Biochemist: The target is the methanogenesis regulatory histidine kinase FilI from Methanothrix harundinacea: RDRLLSASAAASYSLLVNYDIDQIIIDVLQLLGEAVEADRAYIFENQTVDGEVLMSQRYEWTKGEVEPQINNPVLQSLPYHPDSSTFYEIISRGRPYVGLVKDLPESERAYLAPQGIVSILIVPIFVEDRLWGFIGFDDCHRERFWSNGEISVLQVAAGSIGGAFIR

The starting binder is a nanobody, numbered sequentially: DVQLVESGGGLVQPGGSLRLSCAASGFTFSRYHMGWFRQAPGKEREFIGGISESGGSTFYADSEKGRFTISRDNSKNTLYLQMNSLRPEDTAVYYCAASKWWSDSYEYDYWGQGTLVTVSS

Structure prediction before any mutation:
């Protein structure tokens, strides 16, 4: 817990003082991912195309030999399917989306399970009151529990990331 | 009609042990992750820990590591909390709760009414 608070503070400071946002975001993902002992940390950005909101993975950090997903074409221009999925409803309201992949609806399992994800945490990123995207964390090995204390710190970090994208 | 009924609370001396039970009915117990919470007088309700639907994974809040053990018996629809080395600050009403989510970040779907544990000389 103290490690996560320290990592979140360091991440927020880096986002404030540096101007190369692409490299700083990758460094931030590493800091946060290591602090929570995740296997992957990543950021998706939303785009609106013909009135439909799509998500695309833009940044990723992976631990060791974990299979990267940054070049996975399935994770580009991916629809949320809001009529058949609770994911968009939860995160668009500012709530974290969290749990075991095996407990999730088939619509989410279909693209999460092939990535080897066992437990997932998604924290939304808002920019000027709009859902800009989200930061995510995967555990590919364990049925990992994500505590409210961890999630709360990561929600603050997501706000700092959103602030950096305004600039 | 969903029910979670805690039992096993009572008065115990410091250093003692107590085992709480939570009997579940009205829902498919084995499809739910379970958690234990407590609320001391004048304080907010606090998460103690949880156990996954199969019992294969457990989580314990930092404050309770090493003294408390959570287990479940899906054949009896019962959740347990074994508390050892009890201290006066463990005095609280203890609640069991059920959730579809393996996390304490969402409101739990079902809650028991609680059982009082008093640790006093």
């Amino acid at each position: 817990r103290d490690r996560l608070l320290s990592a979140s503070a360091a991440a927020s400071y880096s986002l404030l003082v540096n101007y190369d946002i692409d490299q700083i975001i990758i460094d931030v993902l590493q800091l946060l991912g290591e602090a929570v002992e995740a296997d992957r940390a990543y950021i998706f950005e939303n785009q609106t195309v013909d009135g439909e909101v799509l998500m695309s993975q833009r940044y990723e950090w992976t631990k060791g030999e974990v299979e990267p997903q940054i070049n996975n074409p399935v994770l580009q221009s991916l629809p949320y399917h809001p009529d058949s999925s609770t994911f968009y409803e939860i995160i668009s309201r500012g709530r974290p989306y969290v749990g075991l992949v095996k407990d999730l609806p088939e619509s989410e399992r279909a693209y999460l399970a092939p990535q080897g994800i066992v437990s997932i945490l998604i924290v939304p990123i808002f920019v000027e009151d709009r859902l800009w995207g989200f930061i995510g964390f995967d555990d590919c090995h364990r049925e990992r529990f994500w505590s409210n204390g961890e999630i709360s710190v990561l929600q603050v970090a997501a706000g700092s990331i959103g602030g950096a994208f305004i600039r | 009609d969903v029910q979670l009924v805690e039992s096993g609370g009572g008065l115990v001396q410091p250093g003692g042990s107590l085992r709480l039970s939570c009997a579940a009915s009205g829902f498919t117990f084995s499809r739910y992750h379970m958690g234990w919470f407590r609320q001391a007088p004048g304080k907010e309700r606090e998460f103690i820990g949880g156990i996954s639907e199969s019992g294969g994974s457990t989580f314990y809040a930092d404050s309770e590591k090493g003294r408390f053990t959570i287990s479940r018996d899906n054949s009896k629809n019962t959740l347990y909390l074994q508390m050892n080395s009890l201290r006066p600050e463990d005095t609280a009403v203890y609640y069991c709760a059920a959730s579809k989510w393996w996390s304490d970040s969402y409101e739990y779907d079902y809650w028991g009414q609680g059982t009082l544990v008093t640790v006093s000389s």

Structural biologist: All the structures and outcomes here are computed, not measured.

Biochemist: Say we change binder phenylalanine 59, which rests against target Phe145 and Ser147 from CDR2, to histidine. Gain, loss, or no real change?

Structural biologist: A predicted loss, so the starting design remains the parent. His59 touches only Phe145, and binder Glu53 loses its salt bridge to target Lys102. A smaller, more polar ring may suit Phe145 less well.

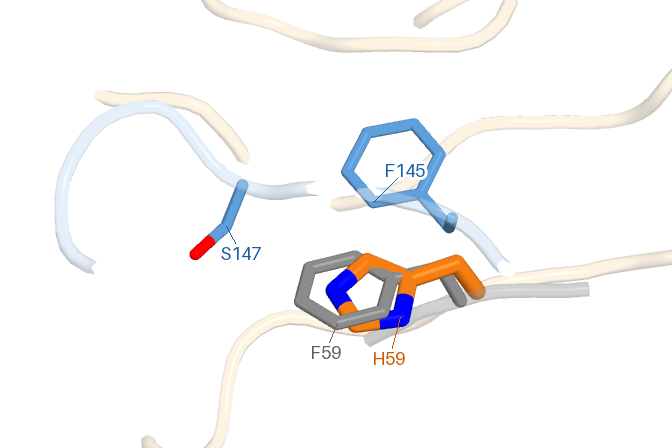
Phenylalanine 59 to histidine beside target Phe145 and Ser147, with the old side chain gray, the new one orange and target residues blue. Here and below, any dashes link polar atoms that lie close in one sampled model; the discussion ignores those that don't recur across predictions.

Biochemist: How does phenylalanine 59 to tyrosine, at that same contact, compare with the parent?

Structural biologist: It slightly outperforms it in the predictions and becomes the parent. Tyr59 keeps target Phe145 but not Ser147, and binder Glu53 now lies near the like-charged target Glu143. Those contacts don't explain the small gain.

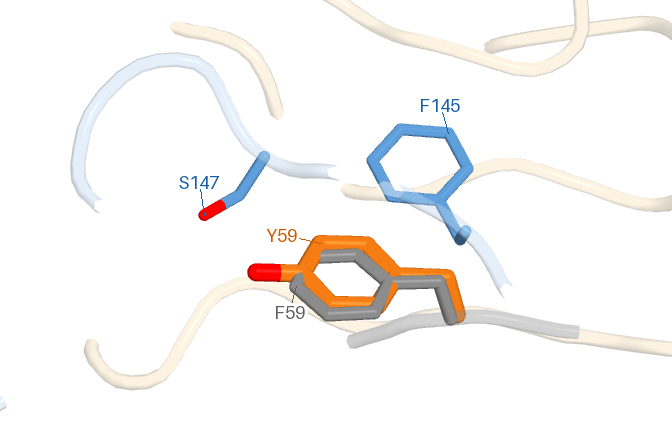
Phenylalanine 59 to tyrosine, with target Phe145 and Ser147.

Biochemist: In CDR1, binder His33 hydrogen-bonds to target Asp103. Is histidine 33 to glutamine a gain-of-affinity substitution?

Structural biologist: No, predicted affinity falls sharply, and we keep histidine. The nanobody can't be placed reliably on the target. Glutamine can also donate hydrogen bonds, so the ring's shape may matter.

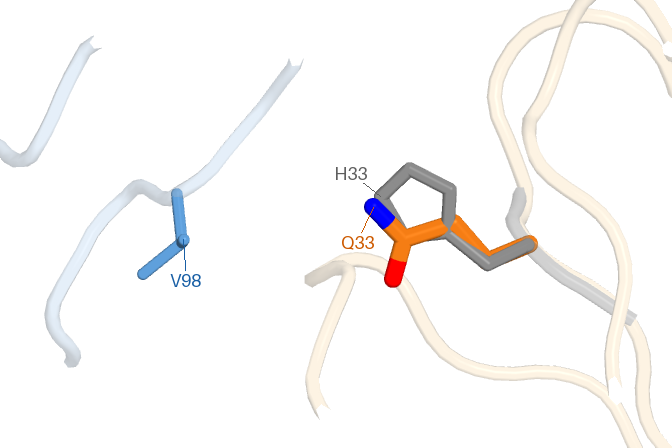
Histidine 33 to glutamine, with target Val98.

Biochemist: Binder Lys100, in CDR3, only grazes target Asp103. Claim: lysine 100 to tryptophan makes a better binder. Agree or disagree?

Structural biologist: Disagree; it's predicted to bind far worse, so lysine stays. No dependable binding mode emerges. So faint a contact hardly explains that, though a bulky indole might distort the loop.

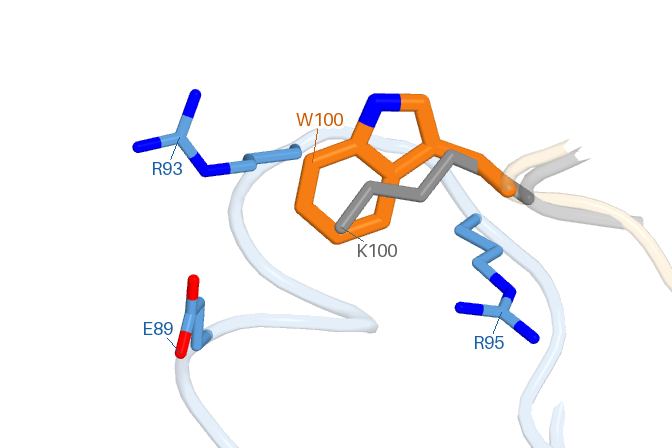
Lysine 100 to tryptophan, with target Glu89, Arg93 and Arg95.

Biochemist: Binder Ser57, in CDR2, hydrogen-bonds to target Glu143. Suppose we change serine 57 to asparagine. Gain, loss, or neither?

Structural biologist: No real change in modelled binding, and the parent keeps serine. Asn57 makes the same hydrogen bond, which probably explains the tie. Binder Glu53 is no longer close to target Glu143, with no evident benefit.

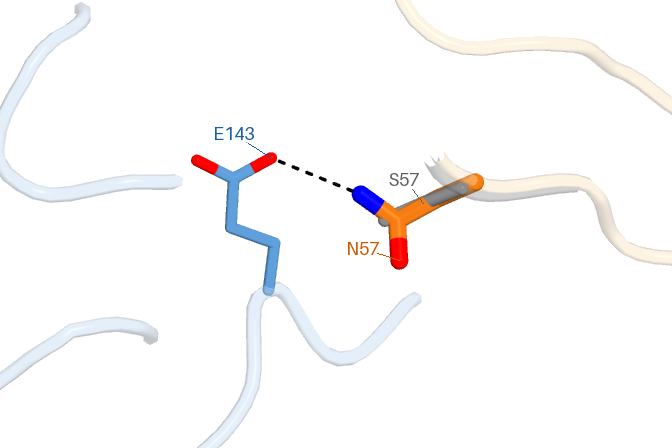
Serine 57 to asparagine, with target Glu143.

Biochemist: Binder Gly50, also in CDR2, has no consistent contact with the target. How does glycine 50 to alanine compare with the parent?

Structural biologist: It comes out ahead in predicted affinity and is carried forward. The new methyl group meets target Phe145, probably filling a small gap beside a ring that binder Phe47, Tyr59 and Trp102 already touch.

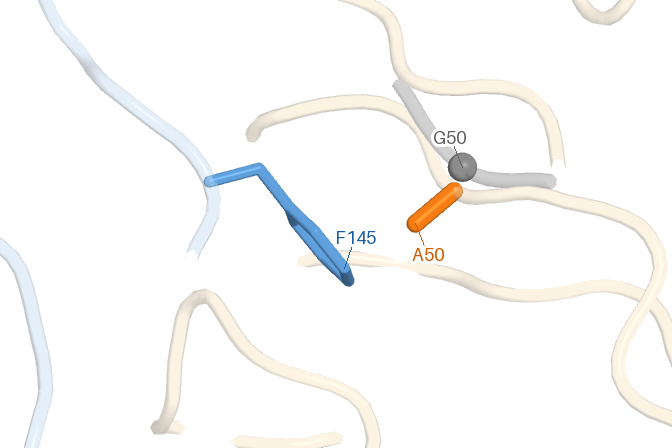
Glycine 50 to alanine, with target Phe145.

Biochemist: In CDR3, binder Ser103 lies against target Val98 and hydrogen-bonds to the backbone of target Trp146. Does serine 103 to leucine raise affinity?

Structural biologist: No, it greatly reduces computed affinity and is dropped. The binder's placement becomes uncertain. Leucine has no hydroxyl for hydrogen bonding and is probably too large to sit so near the target's backbone.

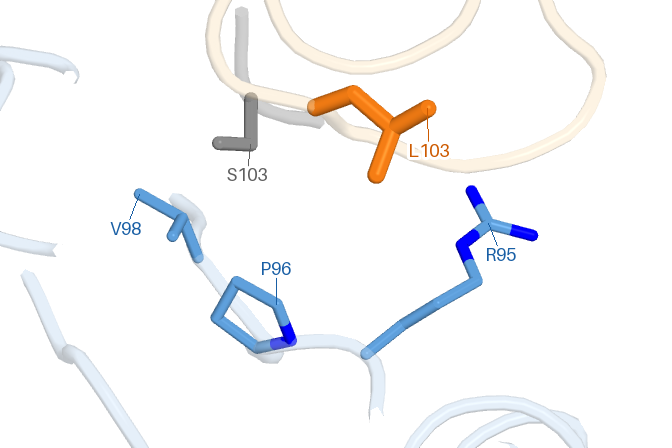
Serine 103 to leucine, with target Arg95, Pro96 and Val98.

Biochemist: Back to the binder's hydrogen bond with target Glu143. Claim: serine 57 to leucine improves on the parent. Agree?

Structural biologist: Disagree; the prediction is far worse, so serine stays. There is no convincing complex to inspect. Since asparagine is tolerated at a similar size, the likely problem is a nonpolar group facing the carboxylate.

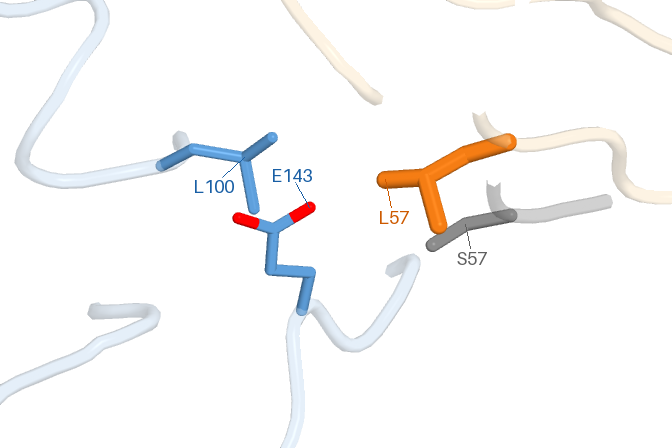
Serine 57 to leucine, with target Leu100 and Glu143.

Biochemist: Say we combine histidine 33 to lysine with tryptophan 102 to glutamate. Binder His33 bonds to target Asp103, while Trp102 in CDR3 contacts target Leu100 and Phe145 and hydrogen-bonds to the Glu143 backbone. Gain, loss, or no change?

Structural biologist: A large predicted loss, and neither is kept. The model finds no trustworthy arrangement. Putting a charge against a hydrophobic patch is a plausible cause, but this round can't separate the two substitutions.

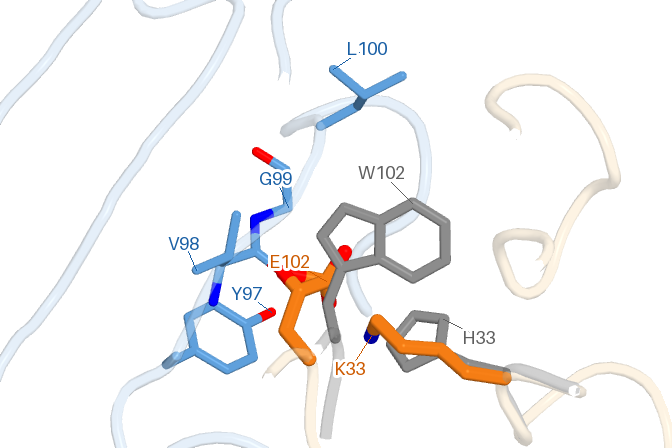
Tryptophan 102 to glutamate and histidine 33 to lysine, with target Tyr97, Val98, Gly99 and Leu100.

Biochemist: Binder Glu53, in CDR2, forms a salt bridge with target Lys102 near the like-charged Asp103, and binder Ser105, in CDR3, touches target Asn148. How does glutamate 53 to aspartate plus serine 105 to phenylalanine compare?

Structural biologist: It's predicted to outperform the parent by a wide margin, and both carry forward. Asp53 keeps the same charged neighbours, while Phe105 spreads across target Pro96, Asn148 and Ile151. That added hydrophobic packing may well contribute, though neither substitution is tested alone.

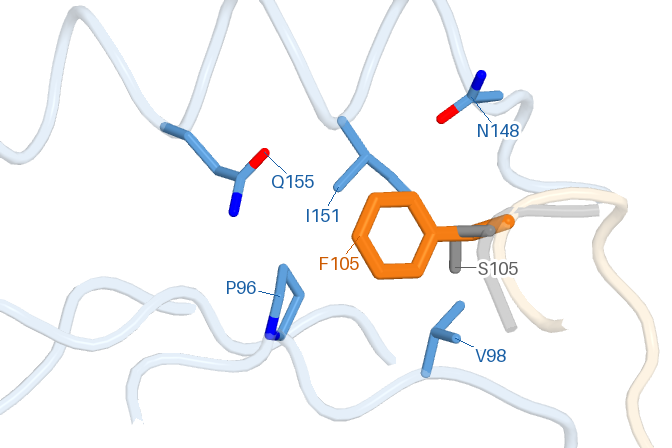
Serine 105 to phenylalanine, with target Pro96, Val98, Asn148, Ile151 and Gln155.

Biochemist: Take tryptophan 102 to glutamine with serine 103 to threonine. The old pair covers target Leu100, Phe145 and Val98 and bonds to the target backbone at Glu143 and Trp146. Does affinity improve?

Structural biologist: No, expected affinity drops steeply, and the parent stands. No reliable docking is found. Losing the indole's broad hydrophobic face could explain it, but this round alone can't assign blame.

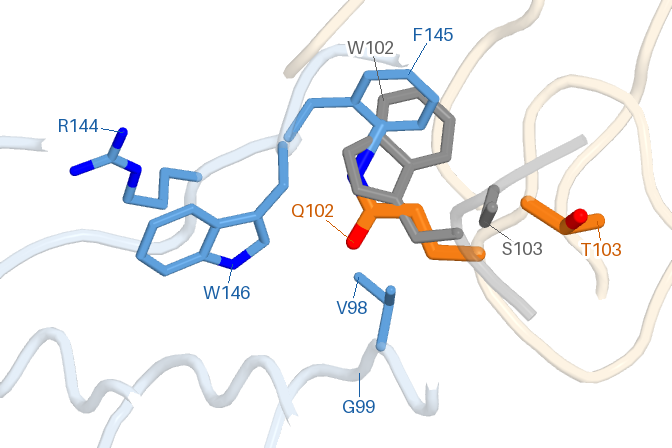
Tryptophan 102 to glutamine and serine 103 to threonine, with target Val98, Gly99, Arg144, Phe145 and Trp146.

Biochemist: In this parent, binder Trp101 just brushes target Val98 and Leu104, and binder Ser103 still meets target Val98 and the Trp146 backbone. Claim: tryptophan 101 to phenylalanine with serine 103 to threonine binds better. Agree or disagree?

Structural biologist: Agree, though the predicted gain is slight; this becomes the parent. Phe101 only skims Val98, and Thr103 preserves both of serine's interactions, so the contacts offer no clear reason. Threonine is tolerated here, which points to the loss of binder Trp102 as the previous round's problem.

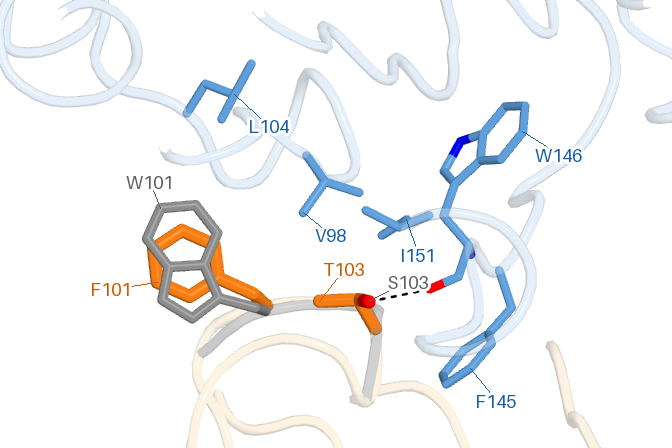
Serine 103 to threonine and tryptophan 101 to phenylalanine, with target Val98, Leu104, Phe145, Trp146 and Ile151.

Biochemist: Binder Tyr59 now contacts target Phe145 and Ser147, and binder Phe105 contacts target Pro96, Asn148, Ile151 and Gln155. Say we change tyrosine 59 to leucine and phenylalanine 105 to tryptophan. Gain, loss, or neither?

Structural biologist: A large computed loss, so both are discarded. Trp105 adds target Val98, and binder Trp102 adds packing against target Glu143 and Arg144, but Leu59 holds only Phe145. Binder Phe47 and Ala50 lose Phe145 altogether, binder Ser57 loses its bond to Glu143, and binder Asp53 comes near that same negative charge. The CDR2 side seems to be unseated, though either substitution could be responsible.

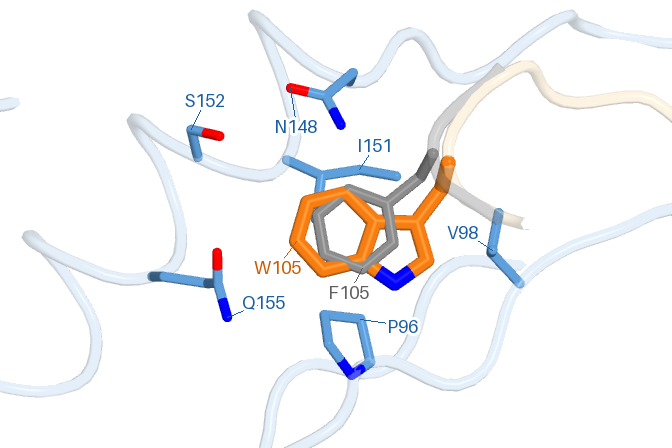
Phenylalanine 105 to tryptophan, with target Pro96, Val98, Asn148, Ile151, Ser152 and Gln155.

Biochemist: With binder Ala50 against target Phe145 and binder Phe105 on that same patch around target Ile151, how does alanine 50 to leucine plus phenylalanine 105 to methionine compare?

Structural biologist: It falls short in predicted affinity, leaving the parent unchanged. Leu50 still touches Phe145, while Met105 gains target Val98 but gives up Pro96 and Gln155. Binder Thr103 loses its backbone hydrogen bond, and binder Tyr59 and Asp104 lose target Ser147, although Asp104 gains a hydrogen bond to target Asn148. Target Arg1 forms a salt bridge with binder Asp62 but sits near the like-charged binder Lys65. Leucine's bulk may shift the interface, or methionine may fit less well than a ring; the pair leaves that open.

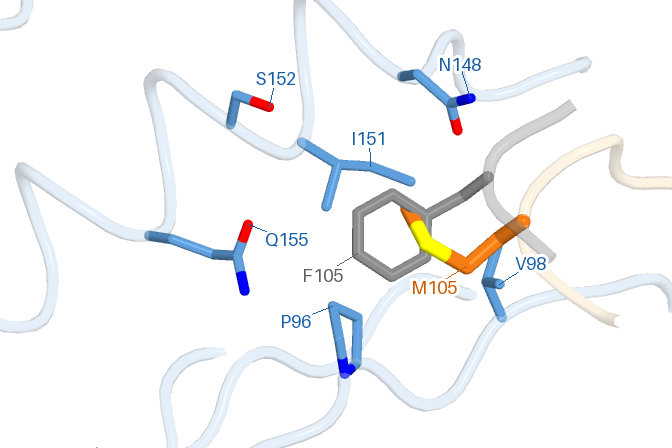
Phenylalanine 105 to methionine, with target Pro96, Val98, Asn148, Ile151, Ser152 and Gln155.

Biochemist: Binder Trp102 sits on target Leu100 and Phe145, and binder Thr103 on target Val98, each with a hydrogen bond to the target's backbone. Does tryptophan 102 to isoleucine with threonine 103 to phenylalanine increase affinity?

Structural biologist: No, modelled affinity is far lower, and neither is kept. The binder has no well-defined position. Neither new side chain can hydrogen-bond, and phenylalanine may crowd position 103 as leucine seems to, but their separate effects are unknown.

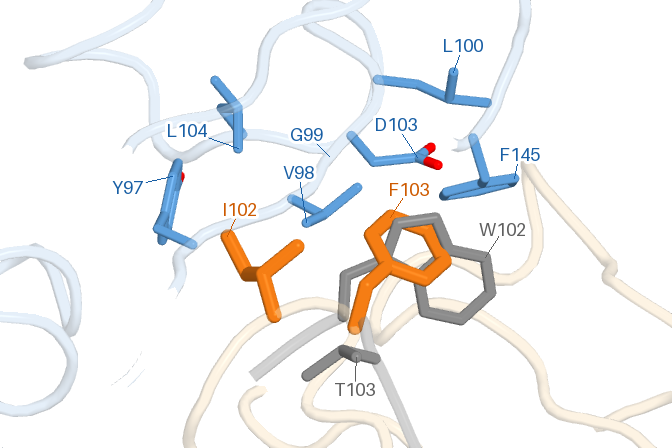
Tryptophan 102 to isoleucine and threonine 103 to phenylalanine, with target residues including Val98, Leu100 and Phe145.

Biochemist: Which design ranks highest overall?

Structural biologist: The current parent, which is predicted to bind far better than the start. It differs by Ala50, Asp53, Tyr59, Phe101, Thr103 and Phe105: DVQLVESGGGLVQPGGSLRLSCAASGFTFSRYHMGWFRQAPGKEREFIGAISDSGGSTYYADSEKGRFTISRDNSKNTLYLQMNSLRPEDTAVYYCAASKFWTDFYEYDYWGQGTLVTVSS

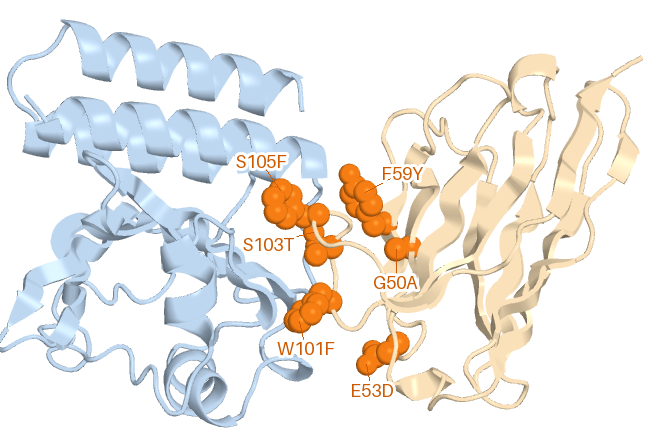
The whole final complex, with the target pale blue, the binder pale orange and the side chains that differ from the start as orange spheres.

Biochemist: So what does this target want from a binder?

Structural biologist: The predictions favor enclosing target Phe145 with the binder's aromatic Phe47, Tyr59 and Trp102 and a small alanine at 50. They also favor a design with phenylalanine at 105, over target Pro96 and Ile151, together with aspartate at 53, facing target Lys102.

On the polar side, they favor binder His33 for target Asp103, a small hydrogen-bonding residue at 57 for target Glu143, and serine or threonine at 103 for the target Trp146 backbone. Binder Asp104 and Tyr106 add bonds to the target backbone, at Asn148 and at Pro96 and Val98 respectively, though like Phe47 they are never varied.

In the binder, the predictions argue against leucine at 57 or 103, glutamine at 33, histidine at 59 and tryptophan at 100. They also disfavor every variant lacking Trp102, although each of those carries a second substitution.